Designing a nanobody against a NIPSNAP family protein

A tryptophan on a helix is the most distinctive residue of this site on a NIPSNAP family protein from the Terrabacteria group. Glutamines and glutamates share the helical surface, while neighboring strands present a phenylalanine and backbone groups available for hydrogen bonding. Every structure and binding outcome described here comes from computation, not experiment.

Target sequence: MLYELRVYEILPGRMPAMLARLERASEVFRQHGFDIAGVWTEVVDGNPRLIYINVYESLEAQQRQWEAFAQDPAWAAIEADSEEDGPIVAGVTSTFMDPAYFSPLK

Starting nanobody sequence: QVQLVESGGGLVQPGGRLRLSCAASGFTRGFSIMQWYRQSPGTERELVAAILASGRVLDYGDSVKGRFTISRDNAKTTVYLEMNSLKPEDTATYYCSAFHGFKYYWGRGTQVTVSS

In silico complex, binder last:
């Protein structure tokens, strides 16, 4: 299993648009086999952030899923619609993590 | 801007060895996954090796297991490929790749030619 922490830096005032985008995109993610362990929001130093964890069966699956998702016209439409009033995301980071030996996800 | 620059390719005889390097820039925290792919004309790209920032090797291609070793230096944001016991079948353009955000980034490649 491969585990990915994703952290999205959200532009001021744009968290409602981000949540709406992800709600719509969740179906597209599921169709491409993404396994999302949870989605959270937080605020760090006044800056909104959105966080989720992806679980992949393998590196090959992770690569295939992202390539297919990136080319899906359903995602392109969701992205364009959600940014009609401007950009949402200032930045994104992706960190792949090793589970601790006692982790319930291994 | 994200940039991946491969080096260390060249012409080598069968049974020889080479060390490839890939220097990454444009990220404040470096890449969590770094990997090597290769491609010969008329073929699809194939995975050679992949490594996490922790140093955990995720995979080696079946054709290179036991002969190639991937490693990385996080302080230099550089990934390496040590290639031993090179065969003519290893002749290809070798590409460095890293995942960031929602896509993989690719370097321009470095040529490795194994022939007499």
């Amino acid at each position: 299993m491969l585990y990915e922490l994703r952290v999205y830096e959200i532009l001021p005032g744009r968290m409602p648009a981000m949540l709406a985008r992800l709600e719509r995109a969740s179906e597209v993610f599921r169709q491409h086999g993404f396994d999302i362990a949870g989605v959270w929001t937080e605020v760090v130093d006044g800056n909104p952030r959105l966080i989720y964890i992806n679980v992949y069966e393998s590196l090959e699956a992770q690569q295939r899923q992202w390539e297919a998702f990136a080319q899906d016209p359903a995602w392109a439409a969701i992205e364009a619609d959600s940014e009609e009033d401007g950009p949402i995301v200032a930045g994104v980071t992706s960190t792949f993590m090793d589970p601790a030996y006692f982790s319930p996800l291994k | 801007q994200v940039q991946l620059v491969e080096s260390g390719g060249g012409l080598v005889q069968p049974g020889g060895r080479l060390r490839l390097s890939c220097a990454a820039s444009g990220f404040t925290r470096g890449f969590s996954i770094m990997q090597w792919y290769r491609q010969s004309p008329g073929t699809e790209r194939e995975l050679v090796a992949a490594i996490l920032a922790s140093g955990r090797v995720l995979d080696y291609g079946d054709s290179v297991k036991g002969r190639f070793t991937i490693s990385r230096d996080n302080a230099k944001t550089t990934v390496y490929l040590e290639m031993n016991s090179l065969k003519p079948e290893d002749t290809a353009t070798y590409y460095c790749s890293a995942f960031h955000g929602f896509k993989y980034y690719w370097g321009r490649g470095t040529q490795v030619t194994v022939s007499s």

Residues are numbered sequentially along each chain, without an antibody numbering scheme. At the start, the binder's S32, I33 and L52 gather around target F96, and its S54 and R56 engage target D98. In CDR3, F99 and F102 rest against the tryptophan, target W66, while Y104 meets target Q62 and Q63. Each variant is made from the baseline, the best design so far, and compared with it.

1. When S54N+R56L+F99I+Y104F is introduced, predicted binding declines sharply. The model finds no reliable pose, so only the old contacts can guide us. The changes alter both CDR2 partners of target D98, remove the ring lying against target W66, S94 and F96, and delete a hydroxyl that hydrogen-bonds to target Q62. Their effects cannot be separated.

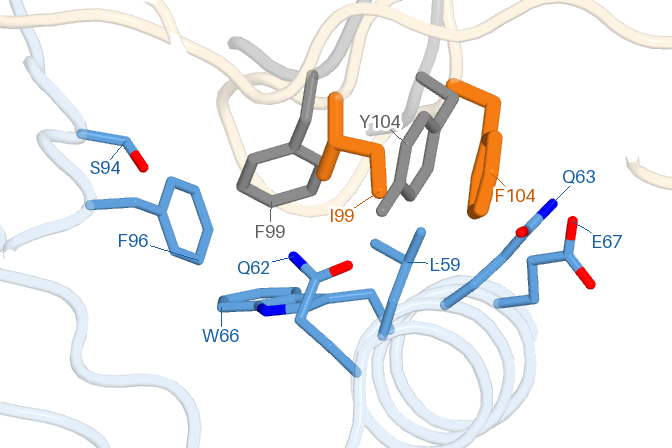
F99I and Y104F (old side chains gray, new ones orange) overlaid near target Q62, Q63, W66 and F96 (blue). Throughout, dashed lines are the polar contacts of just the one model drawn; the text follows the consensus of the predictions, so the two can differ.

2. Our model suggests that F99R greatly hinders recognition of the target, leaving the binder without a convincing placement. The CDR3 phenylalanine sits against target W66, S94 and F96. A flexible, charged arginine is probably a poor substitute in these largely aromatic surroundings, especially with target R6 nearby.

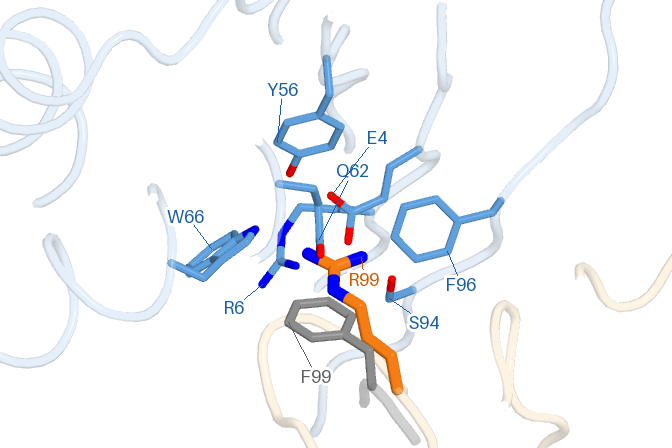
F99R overlaid near target R6, W66, S94 and F96.

3. When S32R+L52M+Y104E is modeled, the complex is strongly destabilized and its geometry becomes uncertain. Binder S32 normally hydrogen-bonds to the backbone of target F96, L52 touches target L2 and F96, and Y104 covers Q62 and Q63. Crowding at the strand or loss of the tyrosine ring could each be responsible.

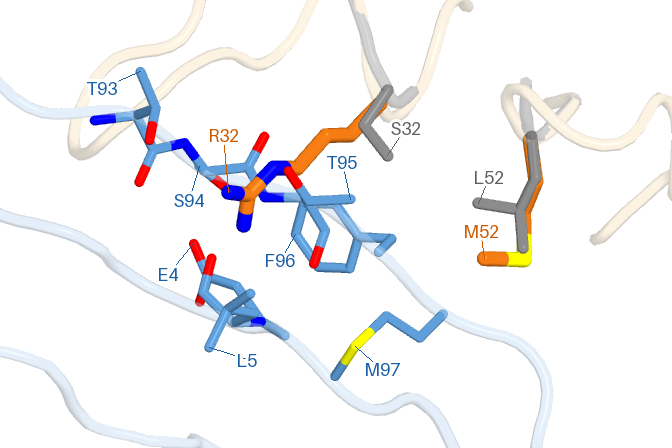
S32R and L52M overlaid near target S94, T95 and F96.

4. With H100Q, the binder is expected to bind about as strongly as before. This CDR3 histidine only grazes target V92, and the glutamine only grazes T93 and S94. Neither side chain appears to contribute much, and the baseline keeps histidine.

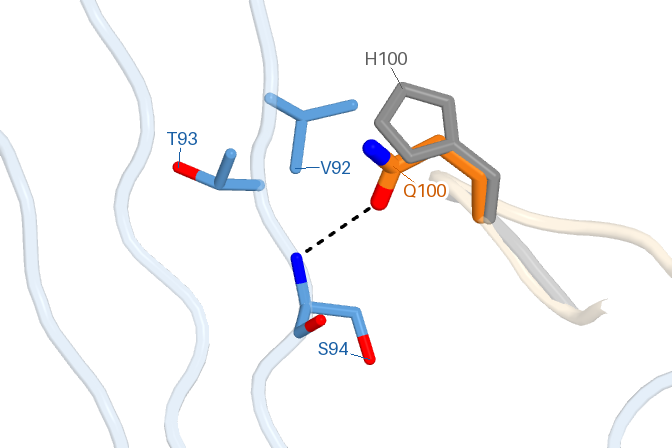
H100Q beside target V92, T93 and S94.

5. When S54D+R56Y+G101F+Y104F enters the baseline, predicted binding falls steeply, with no dependable pose. CDR2 gives up its positive charge and gains a negative one beside target D98. In CDR3, a bulky ring replaces G101, whose backbone hydrogen-bonds to target R6, and Y104 loses its hydroxyl. Repulsion and crowding are both plausible causes.

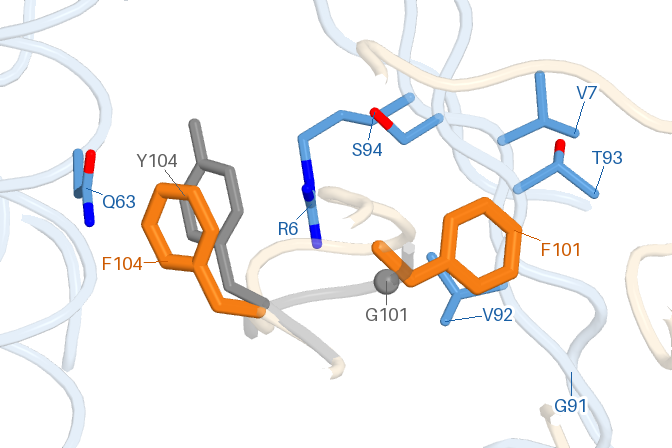
G101F and Y104F overlaid near target R6, Q63 and V92.

6. The model suggests that R56L+F99Y+G101K+Y104L severely impairs recognition, and no pose can be trusted. The variant removes the salt bridge to target D98, adds a hydroxyl to the ring beside W66, puts a lysine near R6 and takes the aromatic ring away from Q62 and Q63. No single change can be blamed.

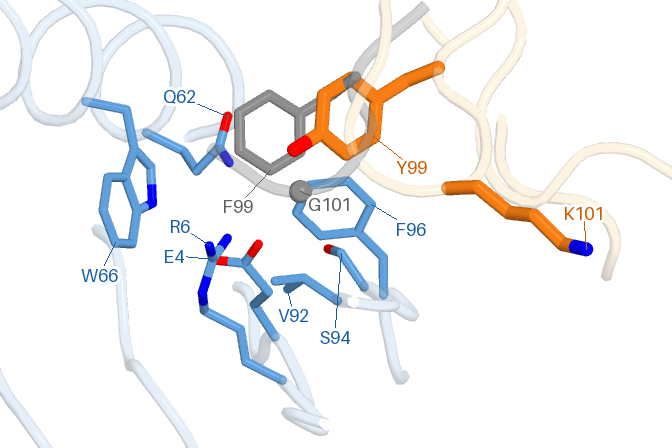
F99Y and G101K near target R6, W66, S94 and F96.

7. When L52P is modeled, the complex is destabilized and has no well-defined arrangement. The leucine gives CDR2 a hydrophobic contact with target L2 and F96. Proline has less reach and constrains the backbone, so it may both weaken that contact and distort the loop.

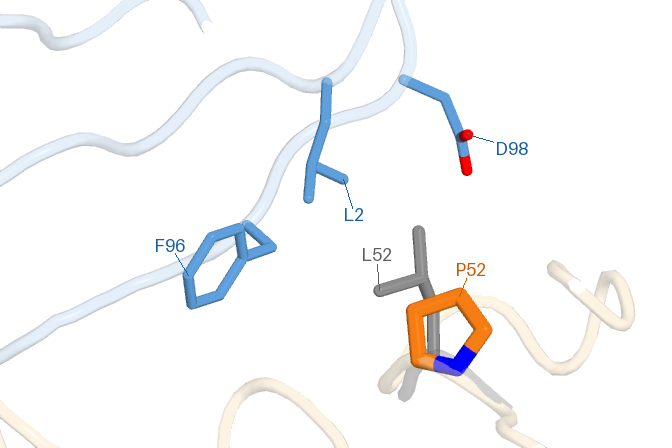
L52P overlaid near target L2, F96 and D98.

8. If the binder carries S32D, it is predicted to bind much more strongly, and this variant becomes the baseline. The CDR1 serine lay against target T95 and F96, bonding to the F96 backbone. The aspartate instead lies against T93 and S94 and bonds to the S94 backbone, as suits a carboxylate, a good acceptor for backbone NH groups.

The whole pose shifts with it. Binder Q35 gains a hydrogen bond to target Q63, framework L47 meets target E60, and R56 now bonds to the backbone of target F96. Meanwhile, binder I33 leaves target L59, L58 leaves L2, and F99 leaves S94. The benefit probably reflects this reseating as well as the aspartate's own bond.

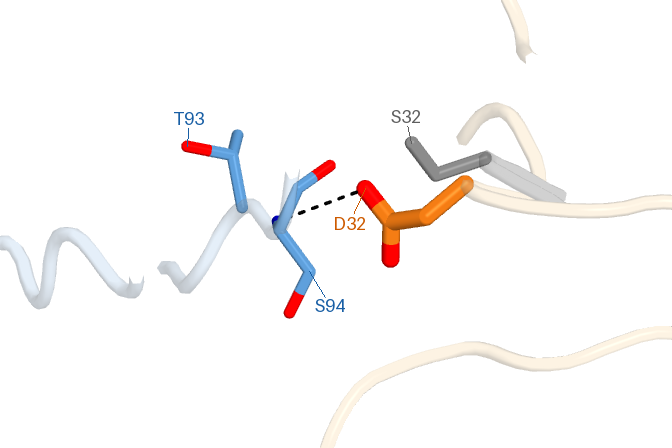
S32D, with the two binders superimposed, beside target T93 and S94.

9. When I33V+R56F+F99P+G101P is introduced, predicted binding drops drastically and the pose is unresolved. Valine shortens a contact with target F96, and phenylalanine cannot reproduce the arginine's bonds to F96 and D98. The prolines may also reshape CDR3 where it meets target W66 and R6.

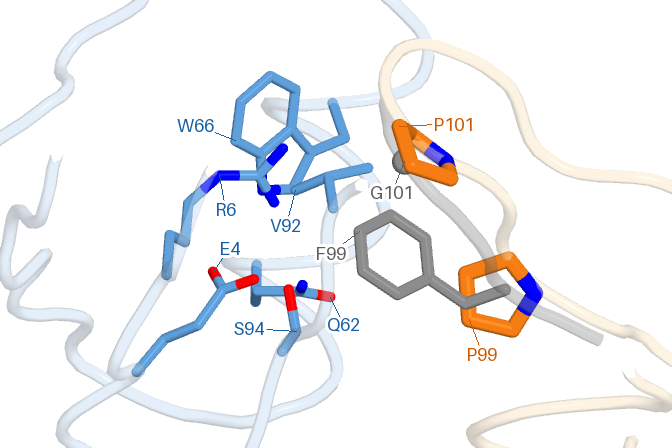
G101P and F99P overlaid near target R6, W66 and S94.

10. Our model suggests that R29G+L52I+H100K enhances recognition, and all three changes pass into the baseline. In CDR1, glycine gives up the arginine's hydrogen bond to the backbone of target A90. I52 preserves the hydrophobic contact with target F96. Where H100 simply rested against target V92, K100 hydrogen-bonds to its backbone. That bond may help, but this variant does not isolate it.

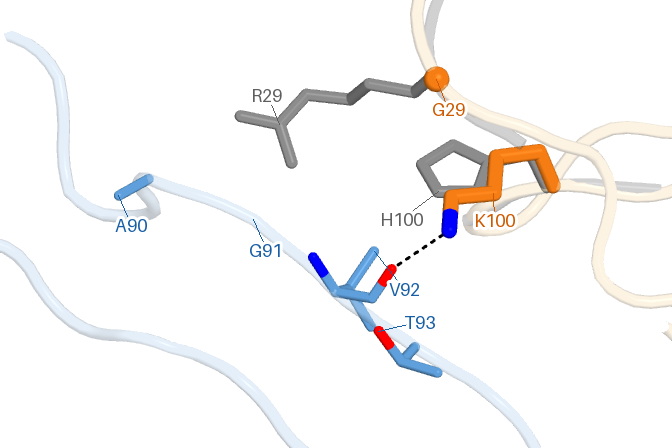
H100K and R29G near target A90, G91, V92 and T93.

11. When Q35F+R56S+F99L+F102Y is modeled, the complex is greatly destabilized, with no credible pose. Binder Q35, by now only brushing target L59 and Q63, becomes bulkier, and F102 gains a hydroxyl near target W66, A70 and W75. The variant also loses the bonds of R56 and the ring of F99, either of which could account for the result.

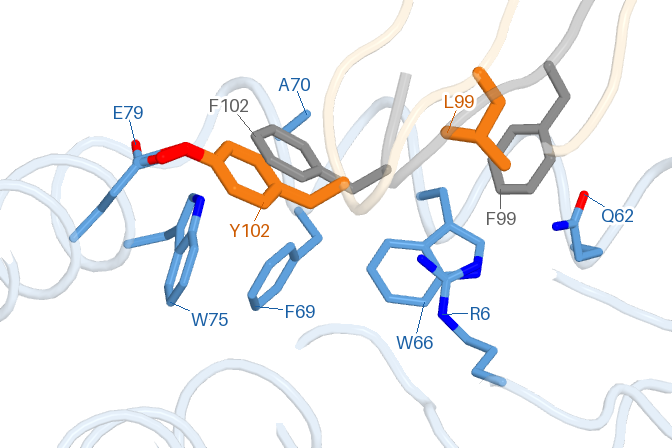
F102Y and F99L near target W66, A70 and W75.

12. With G30I+I33L+S54N+F102T, the binder is expected to bind more strongly, and the baseline takes all four changes. Positions 30 and 54 make no lasting target contact before or after, and L33 meets target F96 as isoleucine did. T102 still touches target W66 but no longer reaches A70 or W75, and binder Y37 loses its hydrogen bond to target Q63. The contacts do not explain the gain.

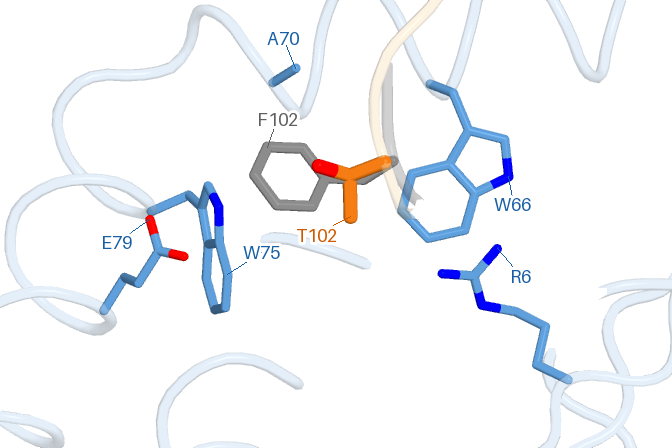
F102T beside target W66, A70 and W75.

13. When I52L+T102I+Y104R is introduced, predicted binding declines sharply and the binder has no settled position. Leucine has already served at position 52 beside target F96, and isoleucine is a modest enlargement beside W66. Suspicion therefore falls on replacing Y104, which now lies across target Q62, Q63, W66 and E67, although that change is not tested alone.

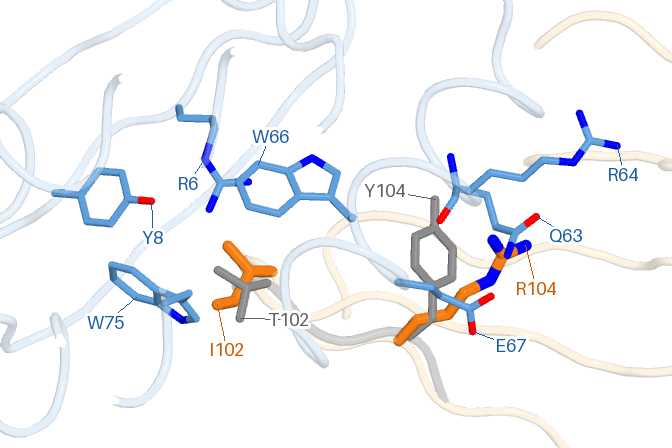
Y104R and T102I overlaid near target Q63, W66 and E67.

14. The model suggests that K100Q+T102H+Y104F has little effect on recognition, so the baseline stands. Q100 keeps the hydrogen bond to the backbone of target V92, and H102 touches W66 and A70. F104 covers the same residues as tyrosine without bonding to Q62, and binder R56 loses its salt bridge to target D98. Both polar interactions seem dispensable here, unless the other changes compensate.

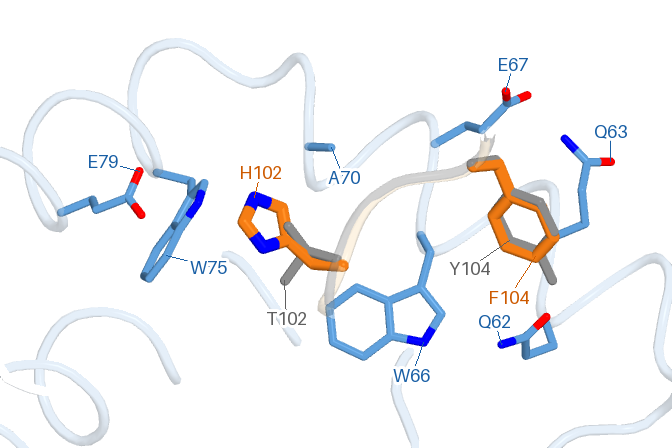
Y104F and T102H beside target Q62, Q63, W66, E67 and A70.

15. When D32F+R56Y+L58I+F99L is modeled, the complex is badly destabilized and cannot be placed reliably. Phenylalanine cannot make the aspartate's side-chain bond to the backbone of target S94. The other changes remove the arginine facing F96 and D98, reshape a contact with L59 and F96, and take a ring from W66. Several losses may add together.

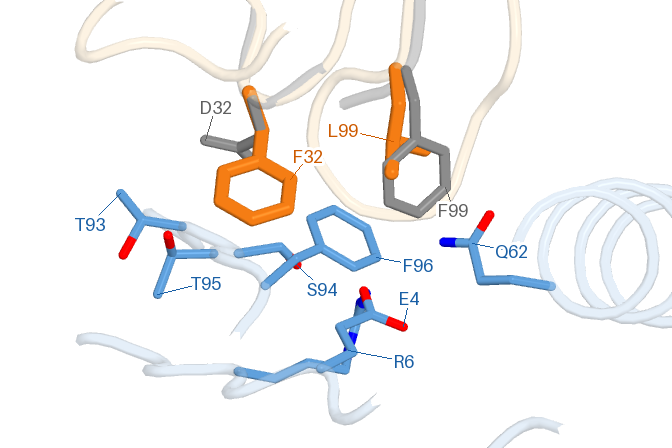
D32F and F99L overlaid near target T93, S94 and F96.

16. If the binder carries Y104Q, it is predicted to bind far less strongly, with no clear pose. Glutamine can form hydrogen bonds but lacks the broad, flat surface that tyrosine lays across target Q62, Q63, W66 and E67. Since phenylalanine is tolerated in variant 14, the ring probably matters more than the hydroxyl.

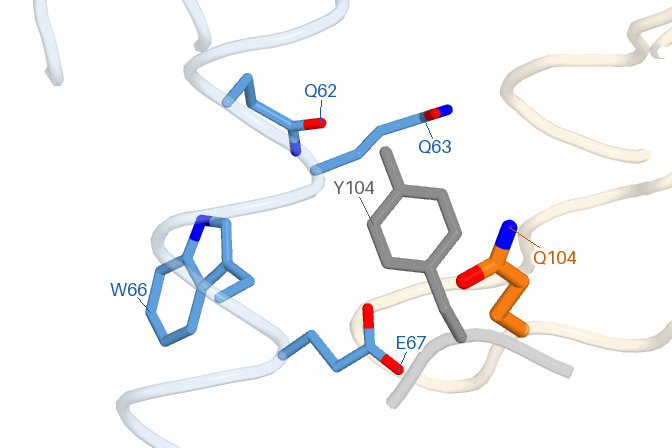
Y104Q beside target Q62, Q63, W66 and E67.

The best design is variant 12, which carries R29G+G30I+S32D+I33L+L52I+S54N+H100K+F102T. Its interface is modeled with confidence, and its predicted binding is far better than that of the starting nanobody.

Final sequence: QVQLVESGGGLVQPGGRLRLSCAASGFTGIFDLMQWYRQSPGTERELVAAIIANGRVLDYGDSVKGRFTISRDNAKTTVYLEMNSLKPEDTATYYCSAFKGTKYYWGRGTQVTVSS

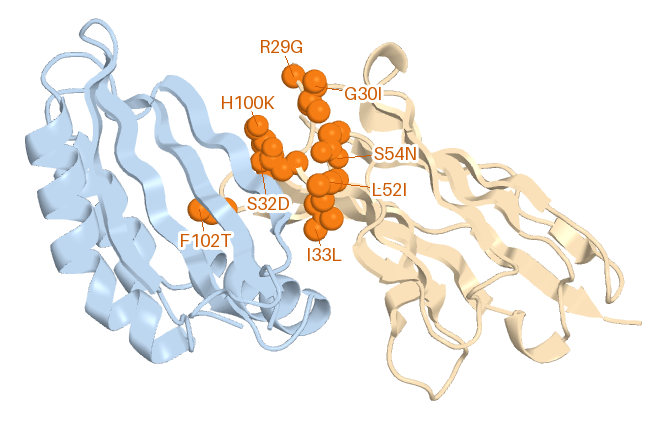
The final complex, with the target pale blue, the binder pale orange and side chains that differ from the start as orange spheres.

On the target's helical surface, the predictions favor aromatic rings: binder F99 against W66, and tyrosine or phenylalanine at 104 across Q62, Q63, W66 and E67. Position 102 is more permissive, accepting threonine or histidine as well as phenylalanine. The framework extends this contact, with L47 on target L59 and E60, and W106 on Q63 and E67.

Along the strands, the predictions favor aliphatic side chains at binder positions 33, 52 and 58 around target F96, together with hydrogen bonds to the target backbone. D32 bonds to S94 and is the only change that improves predicted binding on its own. Lysine or glutamine at 100 bonds to V92, and R56 reaches both the F96 backbone and D98. R56 and G101, whose backbone meets target R6, are worth keeping: every variant replacing either fares much worse, though always alongside other changes.

The clearest things to avoid, each predicted to weaken binding by itself, are arginine at 99, glutamine at 104 and proline at 52. Bulky residues at 32 are also suspect, on evidence from combined changes only.